# Designing a minibinder for a halobacterial CheY-like domain

The target is a CheY chemotaxis protein, or a CheY-like receiver domain, from Halobacteria.

Target sequence: MDGVVDVLVVDDNPGDRRFIEESLENSLLEETVRSVPSEGEALDVVSHRSGSEEAPGPDVILLDWNVSNEGGDELVDTAKSGNSPVLVVVMTGANPELSDMESAVPQADMYVQKPTETEGYVEMLRSVISDR

The starting binder has 78 residues: GSEKKIKKLLKGLELVKEYIDENGNLIEVYRNIKDDDKPSSSQVIVVRDPDKDEPRVRYMPPSKKRDKALKKLKKLLQ

Structure prediction before any mutation:
């Protein structure tokens, strides 16, 4: 009865993509996780449904800052323009000024520093989603 | 340092929740209490790892679109 959370990871570092995918796949969350190395490939996913017109876009986009800082706002604008809500999280491994990230990608929902622990991505998502 | 940057983000926000997560990190949640009833209010979460000097920050600026996405995710995960 609960749905499946579709997560798209956008990060040009293959080690980071693998780490994030493994972190989420080992969680108790019902999700599908896929990753792409570039904004262009991410745009293909959000614009064209990756080869299926009936597939909804992702529910969560985890977007690496290095990928996003050279025109990343087009991806976020495209993802946010659809009929289905999407959570966009911009992530950094470094310490840029948060105002620089927000200025470059102003439609993102969150700006975070990447967790370094295996369970960190799951805990990050739980803390944001679980309300209160 | 990063504590100065964090103080800047926290201006106008109040600590509303504090707990230890599964990894042993101290999680501090700051919100604008005047906007507590508004789903789009800003929020800053500071993650303090006892083994590291530098905390990590999660910043959520005001956004109505974020609230819709979070409601959907909450339903999917519940």
């Amino acid at each position: 009865m609960d749905g499946v959370v579709d997560v798209l990871v956008v990060d040009d570092n293959p080690g980071d993509r693998r780490f994030i995918e493994e972190s989420l796949e080992n969680s108790l969350l019902e999700e599908t996780v896929r990753s792409v190395p570039s904004e262009g490939e991410a745009l293909d996913v959000v614009s064209h449904r990756s080869g299926s017109e009936e597939a909804p876009g992702p529910d969560v986009i985890l977007l690496d800052w290095n990928v996003s800082n050279e025109g990343g706002d087009e991806l976020v604008d495209t993802a946010k323009s659809g009929n289905s809500p999407v959570l966009v999280v911009v992530m950094t491994g470094a310490n840029p000024e948060l105002s620089d990230m927000e200025s470059a990608v102003p439609q993102a929902d969150m700006y975070v520093q990447k967790p370094t622990e295996t369970e960190g991505y799951v805990e990050m998502l739980r803390s944001v989603i679980s309300d209160r | 340092g990063s504590e100065k940057k964090i103080k800047k983000l926290l201006k106008g926000l109040e600590l509303v929740k504090e707990y230890i997560d599964e990894n042993g990190n101290l999680i501090e949640v700051y919100r604008n209490i005047k906007d507590d009833d508004k789903p789009s209010s800003s929020q800053v979460i500071v993650v303090r790892d006892p083994d590291k000097d530098e905390p990590r920050v999660r910043y959520m600026p005001p956004s109505k679109k974020r609230d819709k996405a979070l409601k959907k995710l909450k339903k999917l995960l519940q």

The site spans the target's strand around Tyr111, the helix running through Met124 and Ile129, and an adjoining patch that includes Val5 and Leu87. The binder lays its fourth strand alongside the target strand and its second helix across the patch.

Every effect described rests on a computer's rating of a predicted complex, so neither structures nor outcomes are measured. Each round changes the template, meaning the best binder so far.

1. What happens with Asp21 to Arg, Pro39 to Asp and Lys74 to Arg? The design scores above the start and becomes the template. Position 21, previously without a steady partner, now rests against target Glu123. Arg74 still touches target Ile129 and trades a salt bridge to Asp131 for a hydrogen bond to the Ile129 backbone. Position 39 has no lasting contact either way. No single change can take the credit.

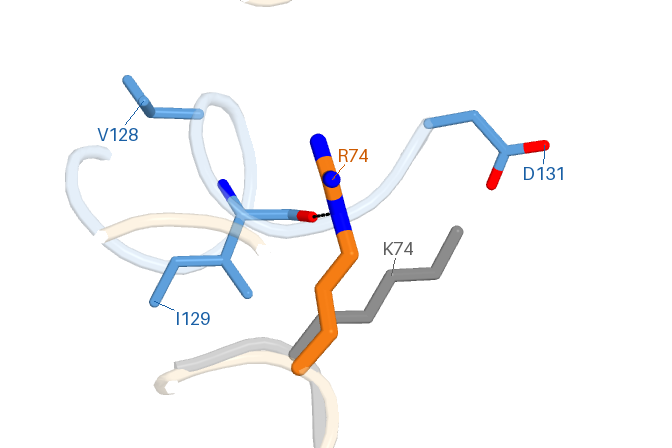
Lys74 to Arg near target Ile129 and Asp131, with the old side chain gray, the new one orange and target residues blue. The close-ups each come from a single predicted structure, whose polar contacts are dashed; the discussion ignores those that don't recur across predictions.

2. How do Leu70 to Ala, Lys72 to Arg and Leu77 to Ile fare? Predicted affinity is far lower, and the binder cannot be placed reliably. In the template, Leu70 covers target Leu87 and Val128, Leu77 meets Val5, Leu29 and Ile129, and Lys72 pairs with Asp59. Shrinking one leucine and reshaping another may spoil the helix's nonpolar fit.

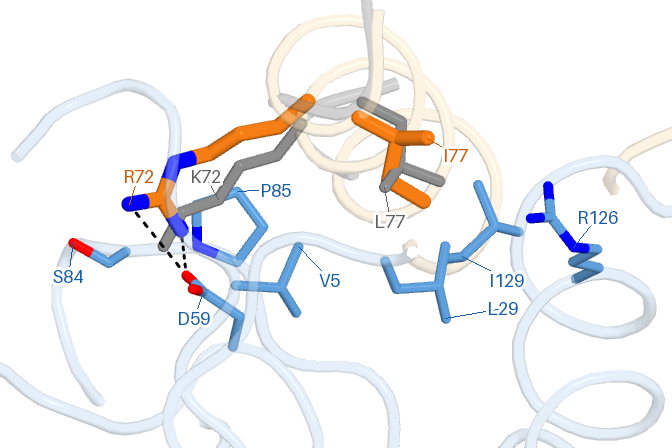
Leu77 to Ile and Lys72 to Arg, with target Val5, Leu29, Asp59 and Ile129.

3. What about Lys65 to Phe with Arg66 to Tyr? The modelled interface deteriorates sharply, leaving no dependable pose. Lys65 only grazed the target, while Arg66 lay against target Leu87 and hydrogen-bonded to the Asp109 backbone. Two aromatic rings may be ill suited to this partly polar edge.

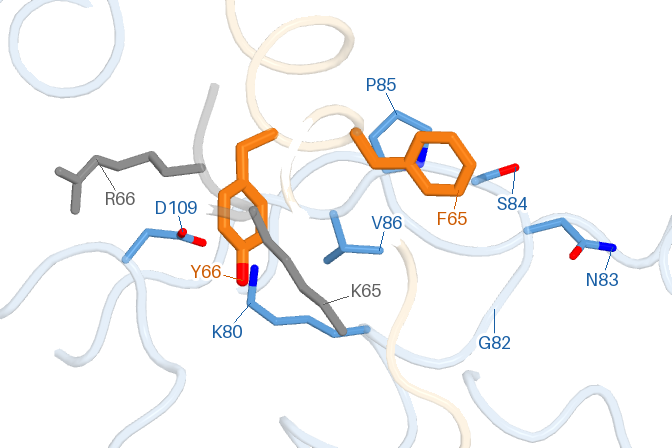
Arg66 to Tyr and Lys65 to Phe, with target Lys80, Pro85 and Asp109.

4. What does Lys17 to Ser do? It scores far below the template, and the binder's placement becomes uncertain. Lys17, on the first strand, hydrogen-bonded to the backbone of target Asp131. Serine is probably too short to do so, although one bond hardly explains so large an effect.

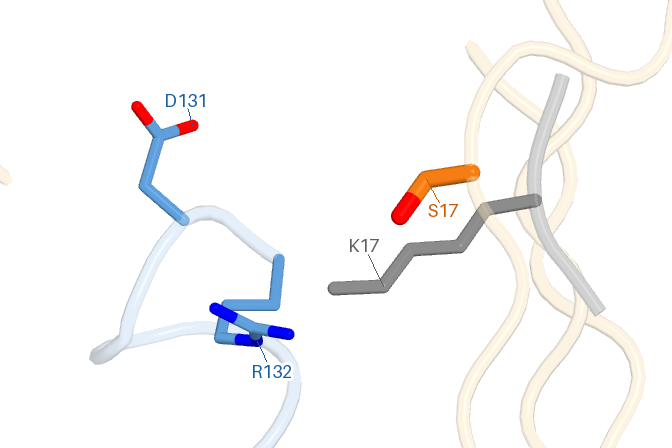
Lys17 to Ser beside target Asp131 and Arg132.

5. Where do Arg21 to Asp and Arg56 to Gln leave the design? Predicted affinity is about level, and the template stays. Asp21 puts a negative charge near target Glu123. Gln56 gives up a salt bridge to target Glu117 but bonds to the Lys114 backbone. Either the effects offset each other or neither arginine matters much here.

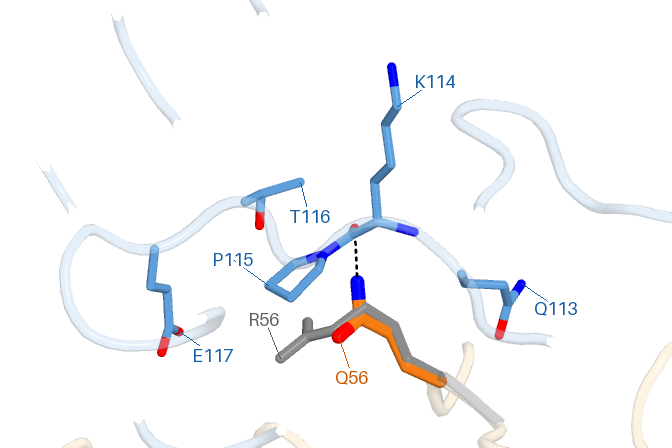
Arg56 to Gln near target Lys114, Pro115 and Glu117.

6. What follows from Arg58 to Tyr? The modelled interface improves, and this becomes the template. Position 58, on the fourth strand, keeps its contacts with target Val112 and Met124 but loses a hydrogen bond to Ser127, which binder Ile45 now touches. Tyrosine plausibly suits these nonpolar neighbours better than a charged side chain does.

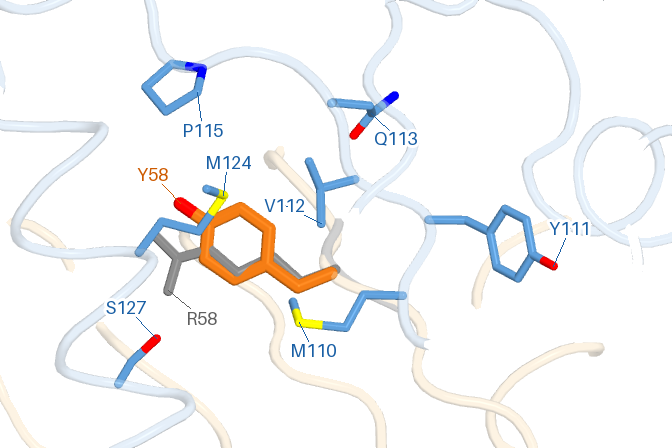
Arg58 to Tyr among target Val112, Met124 and Ser127.

7. How does the binder respond to Arg31 to Ala, Ile45 to Ala and Ala69 to Leu? Its predicted affinity is much lower, with no trustworthy pose. The alanines remove side chains that paired with target Asp131 and touched Ser127. Ala69 sat against target Pro85, Val86 and Leu87, where leucine may be too bulky. Any of the three could be responsible.

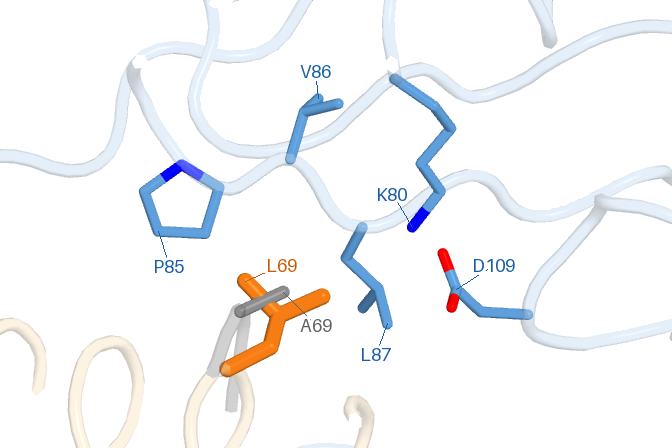
Ala69 to Leu facing target Pro85, Val86 and Leu87.

8. What comes of Lys52 to Val, Tyr58 to Phe and Arg74 to Lys? The result scores far below the template. Val52 loses the hydrogen bond to target Thr116, and Lys74 swaps the Ile129 backbone bond for the Asp131 salt bridge. Phe58 keeps tyrosine's partners and adds target Met110 and Ser127. Binder Val57 also loses its bonds to target Gln113, so looser strand pairing may contribute.

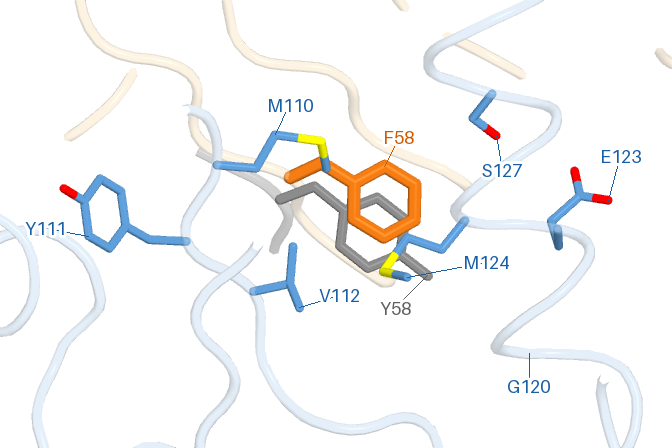
Tyr58 to Phe with target Met110, Val112, Met124 and Ser127.

9. And Lys17 to Arg, Tyr59 to Leu and Arg66 to Leu? The modelled interface deteriorates greatly. Arg17 bonds to the backbone of target Asp131, where lysine was now only brushing Arg132. Leu59 preserves the backbone pairing with target Tyr111 but, lacking a hydroxyl, drops the hydrogen bond to Glu102. Leu66 loses target Leu87 and the Asp109 backbone bond. These losses may add up.

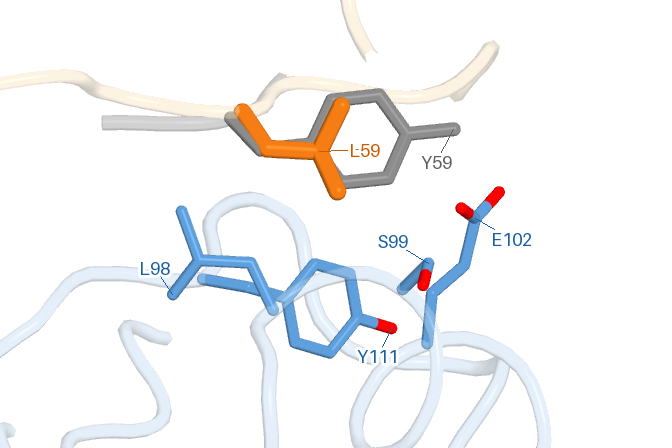
Tyr59 to Leu beside target Leu98, Glu102 and Tyr111.

10. What is the effect of Arg66 to Lys? Predicted affinity is lower. Lysine still touches target Asp109, but no longer bonds to its backbone or reaches Leu87. Positive charge alone appears insufficient at this spot on the second helix.

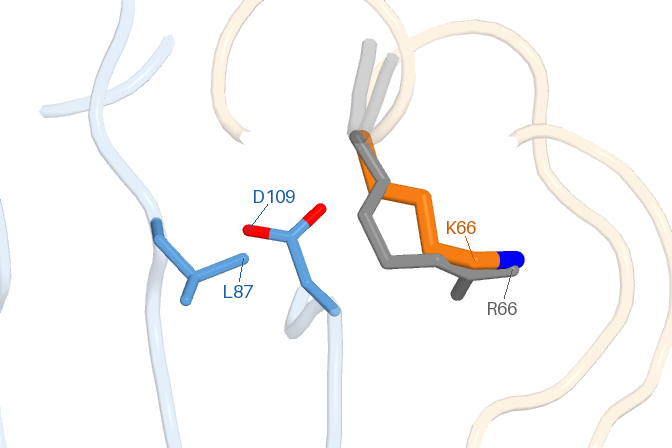
Arg66 to Lys with target Leu87 and Asp109.

11. How does Arg66 to Gln compare? It scores below the template. Glutamine stays against target Asp109 and loses the same two interactions as lysine. Its amide can donate hydrogen bonds, but the shorter side chain may lack the reach.

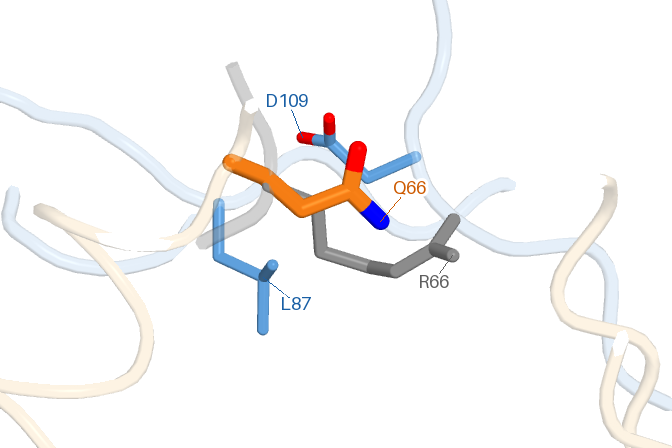
Arg66 to Gln with target Leu87 and Asp109.

12. What about Arg66 to Leu alone? The modelled interface deteriorates. Leucine touches target Asp109 and Arg132, again without Leu87 or the backbone bond. Arginine's length and flat, hydrogen-bonding tip seem to provide both at once. The drop is smaller than in round 9, suggesting that the other changes there added to the cost.

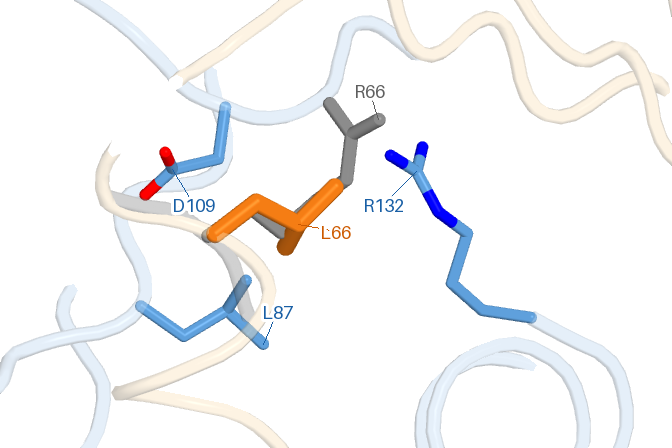
Arg66 to Leu with target Leu87, Asp109 and Arg132.

13. What do Arg56 to Asn and Asp67 to Gly bring? Predicted affinity is higher, and both enter the template. Asn56 gives up the salt bridge to target Glu117 and merely skims Pro115, while position 67 has no steady partner before or after. Elsewhere, binder Tyr58 gains target Met110 and Ser127, and Arg66 adds a bond from its own backbone to Asp109. The binder may settle differently, but the changed residues' own contacts do not explain the gain.

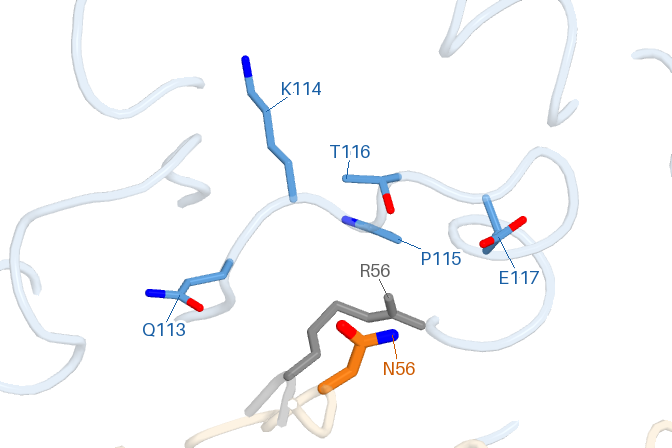
Arg56 to Asn near target Gln113, Pro115 and Glu117.

14. How do Val47 to Lys, Lys52 to Leu and Leu73 to Glu turn out? The design scores far below the template and has no convincing pose. Val47 was hardly in contact, and Lys52 paired with target Glu117. Leu73 nestled among target Val5, Val60, Leu87 and Ile129. Burying a charge there is the likeliest problem, though it is not tested alone.

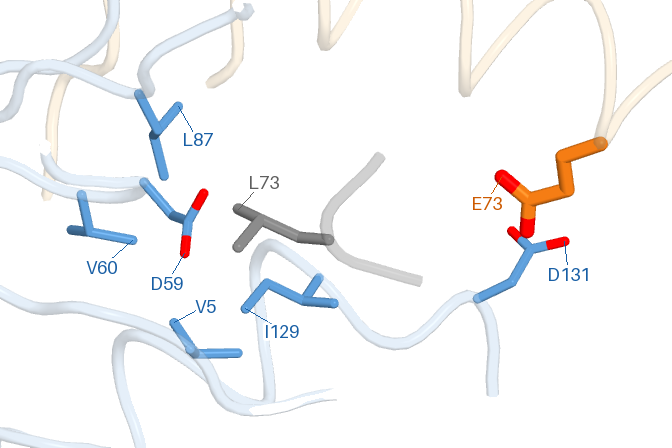
Leu73 to Glu, overlaid on the earlier design's pose, with target Val5, Val60, Leu87 and Ile129.

15. What results from Ile27 to Thr, Arg31 to Glu and Tyr58 to His? Predicted affinity is much lower. Positions 27 and 31 have little or no contact in either design. His58 keeps target Val112 and Met124 but loses Met110 and Ser127, and binder Arg21 loses its own bond to Ser127. The smaller, more polar ring may cover this surface less well.

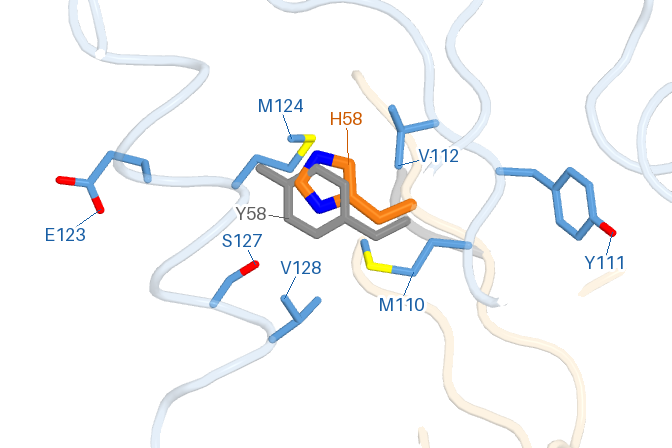
Tyr58 to His with target Met110, Val112, Met124 and Ser127.

16. What happens with Arg21 to Lys, Arg66 to Glu and Lys68 to Arg? The modelled interface deteriorates severely, and no firm placement emerges. In the template, Arg21 pairs with target Glu123 and bonds to Ser127, and Lys68 leans on Pro85. Glu66 would face the like charge of target Asp109, making it a strong suspect given rounds 10 to 12.

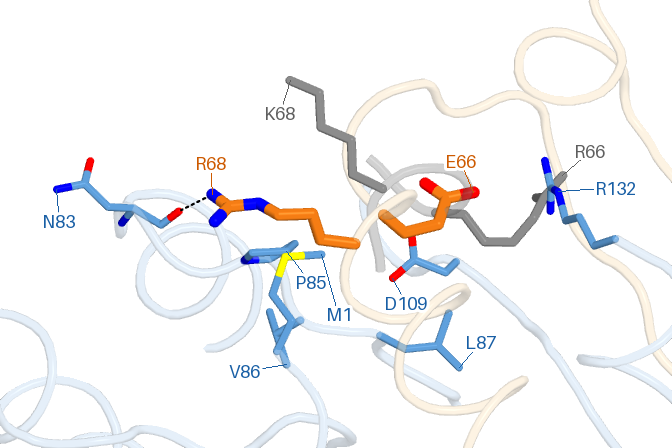
Arg66 to Glu and Lys68 to Arg, with target Pro85, Leu87 and Asp109.

17. How do Asn23 to Arg and Ala69 to Ile perform? They score below the template. Arg23 replaces a hydrogen bond to target Glu123 with salt bridges to Glu117 and Glu123, but binder Arg21 loses its Glu123 bridge. Ile69 touches the same target residues as alanine, Pro85 to Leu87. Competition between arginines or crowding at position 69 could explain the drop.

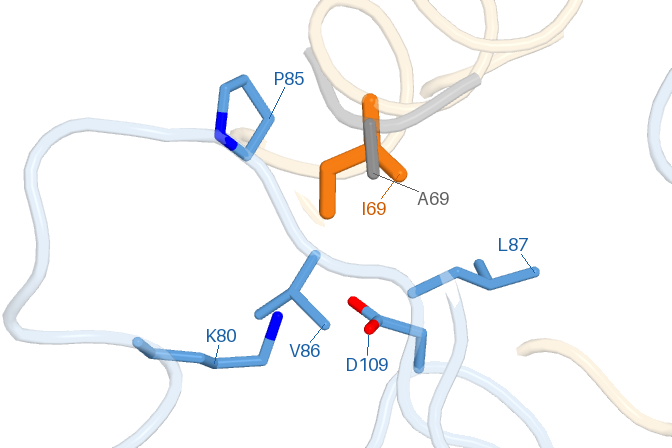
Ala69 to Ile against target Pro85, Val86 and Leu87.

The best design comes from round 13. It carries Asp21 to Arg, Pro39 to Asp, Arg56 to Asn, Arg58 to Tyr, Asp67 to Gly and Lys74 to Arg, and scores far above the start, with a confidently predicted interface.

Final sequence: GSEKKIKKLLKGLELVKEYIRENGNLIEVYRNIKDDDKDSSSQVIVVRDPDKDEPNVYYMPPSKKRGKALKKLRKLLQ

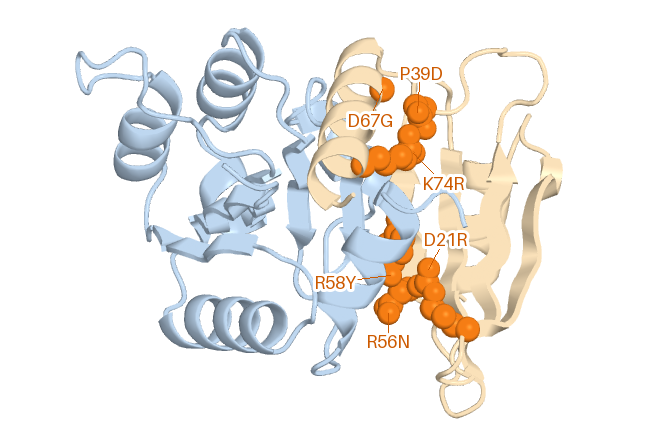
The final complex, with the target pale blue, the binder pale orange and side chains that differ from the start as orange spheres.

For this target, the predictions favor a strand and a helix working together. On the binder's strand, Tyr58 covers target Met110, Val112 and Met124, while Tyr59 pairs with the Tyr111 backbone and bonds to Glu102. On its helix, leucines at 70, 73 and 77 cover the nonpolar patch formed by target Val5, Leu87, Val128 and Ile129, with a small alanine at 69. At the edges, the predictions favor arginine at binder position 66, beside target Asp109, and lysine over serine at 17.

Single changes give the clearest evidence, for positions 17, 58 and 66. Combined changes argue more tentatively against charge at 73, bulk at 69 and trimming the helix leucines. Avoid judging a design by its salt bridges, since some of those that add them score lower and some that lose them score higher.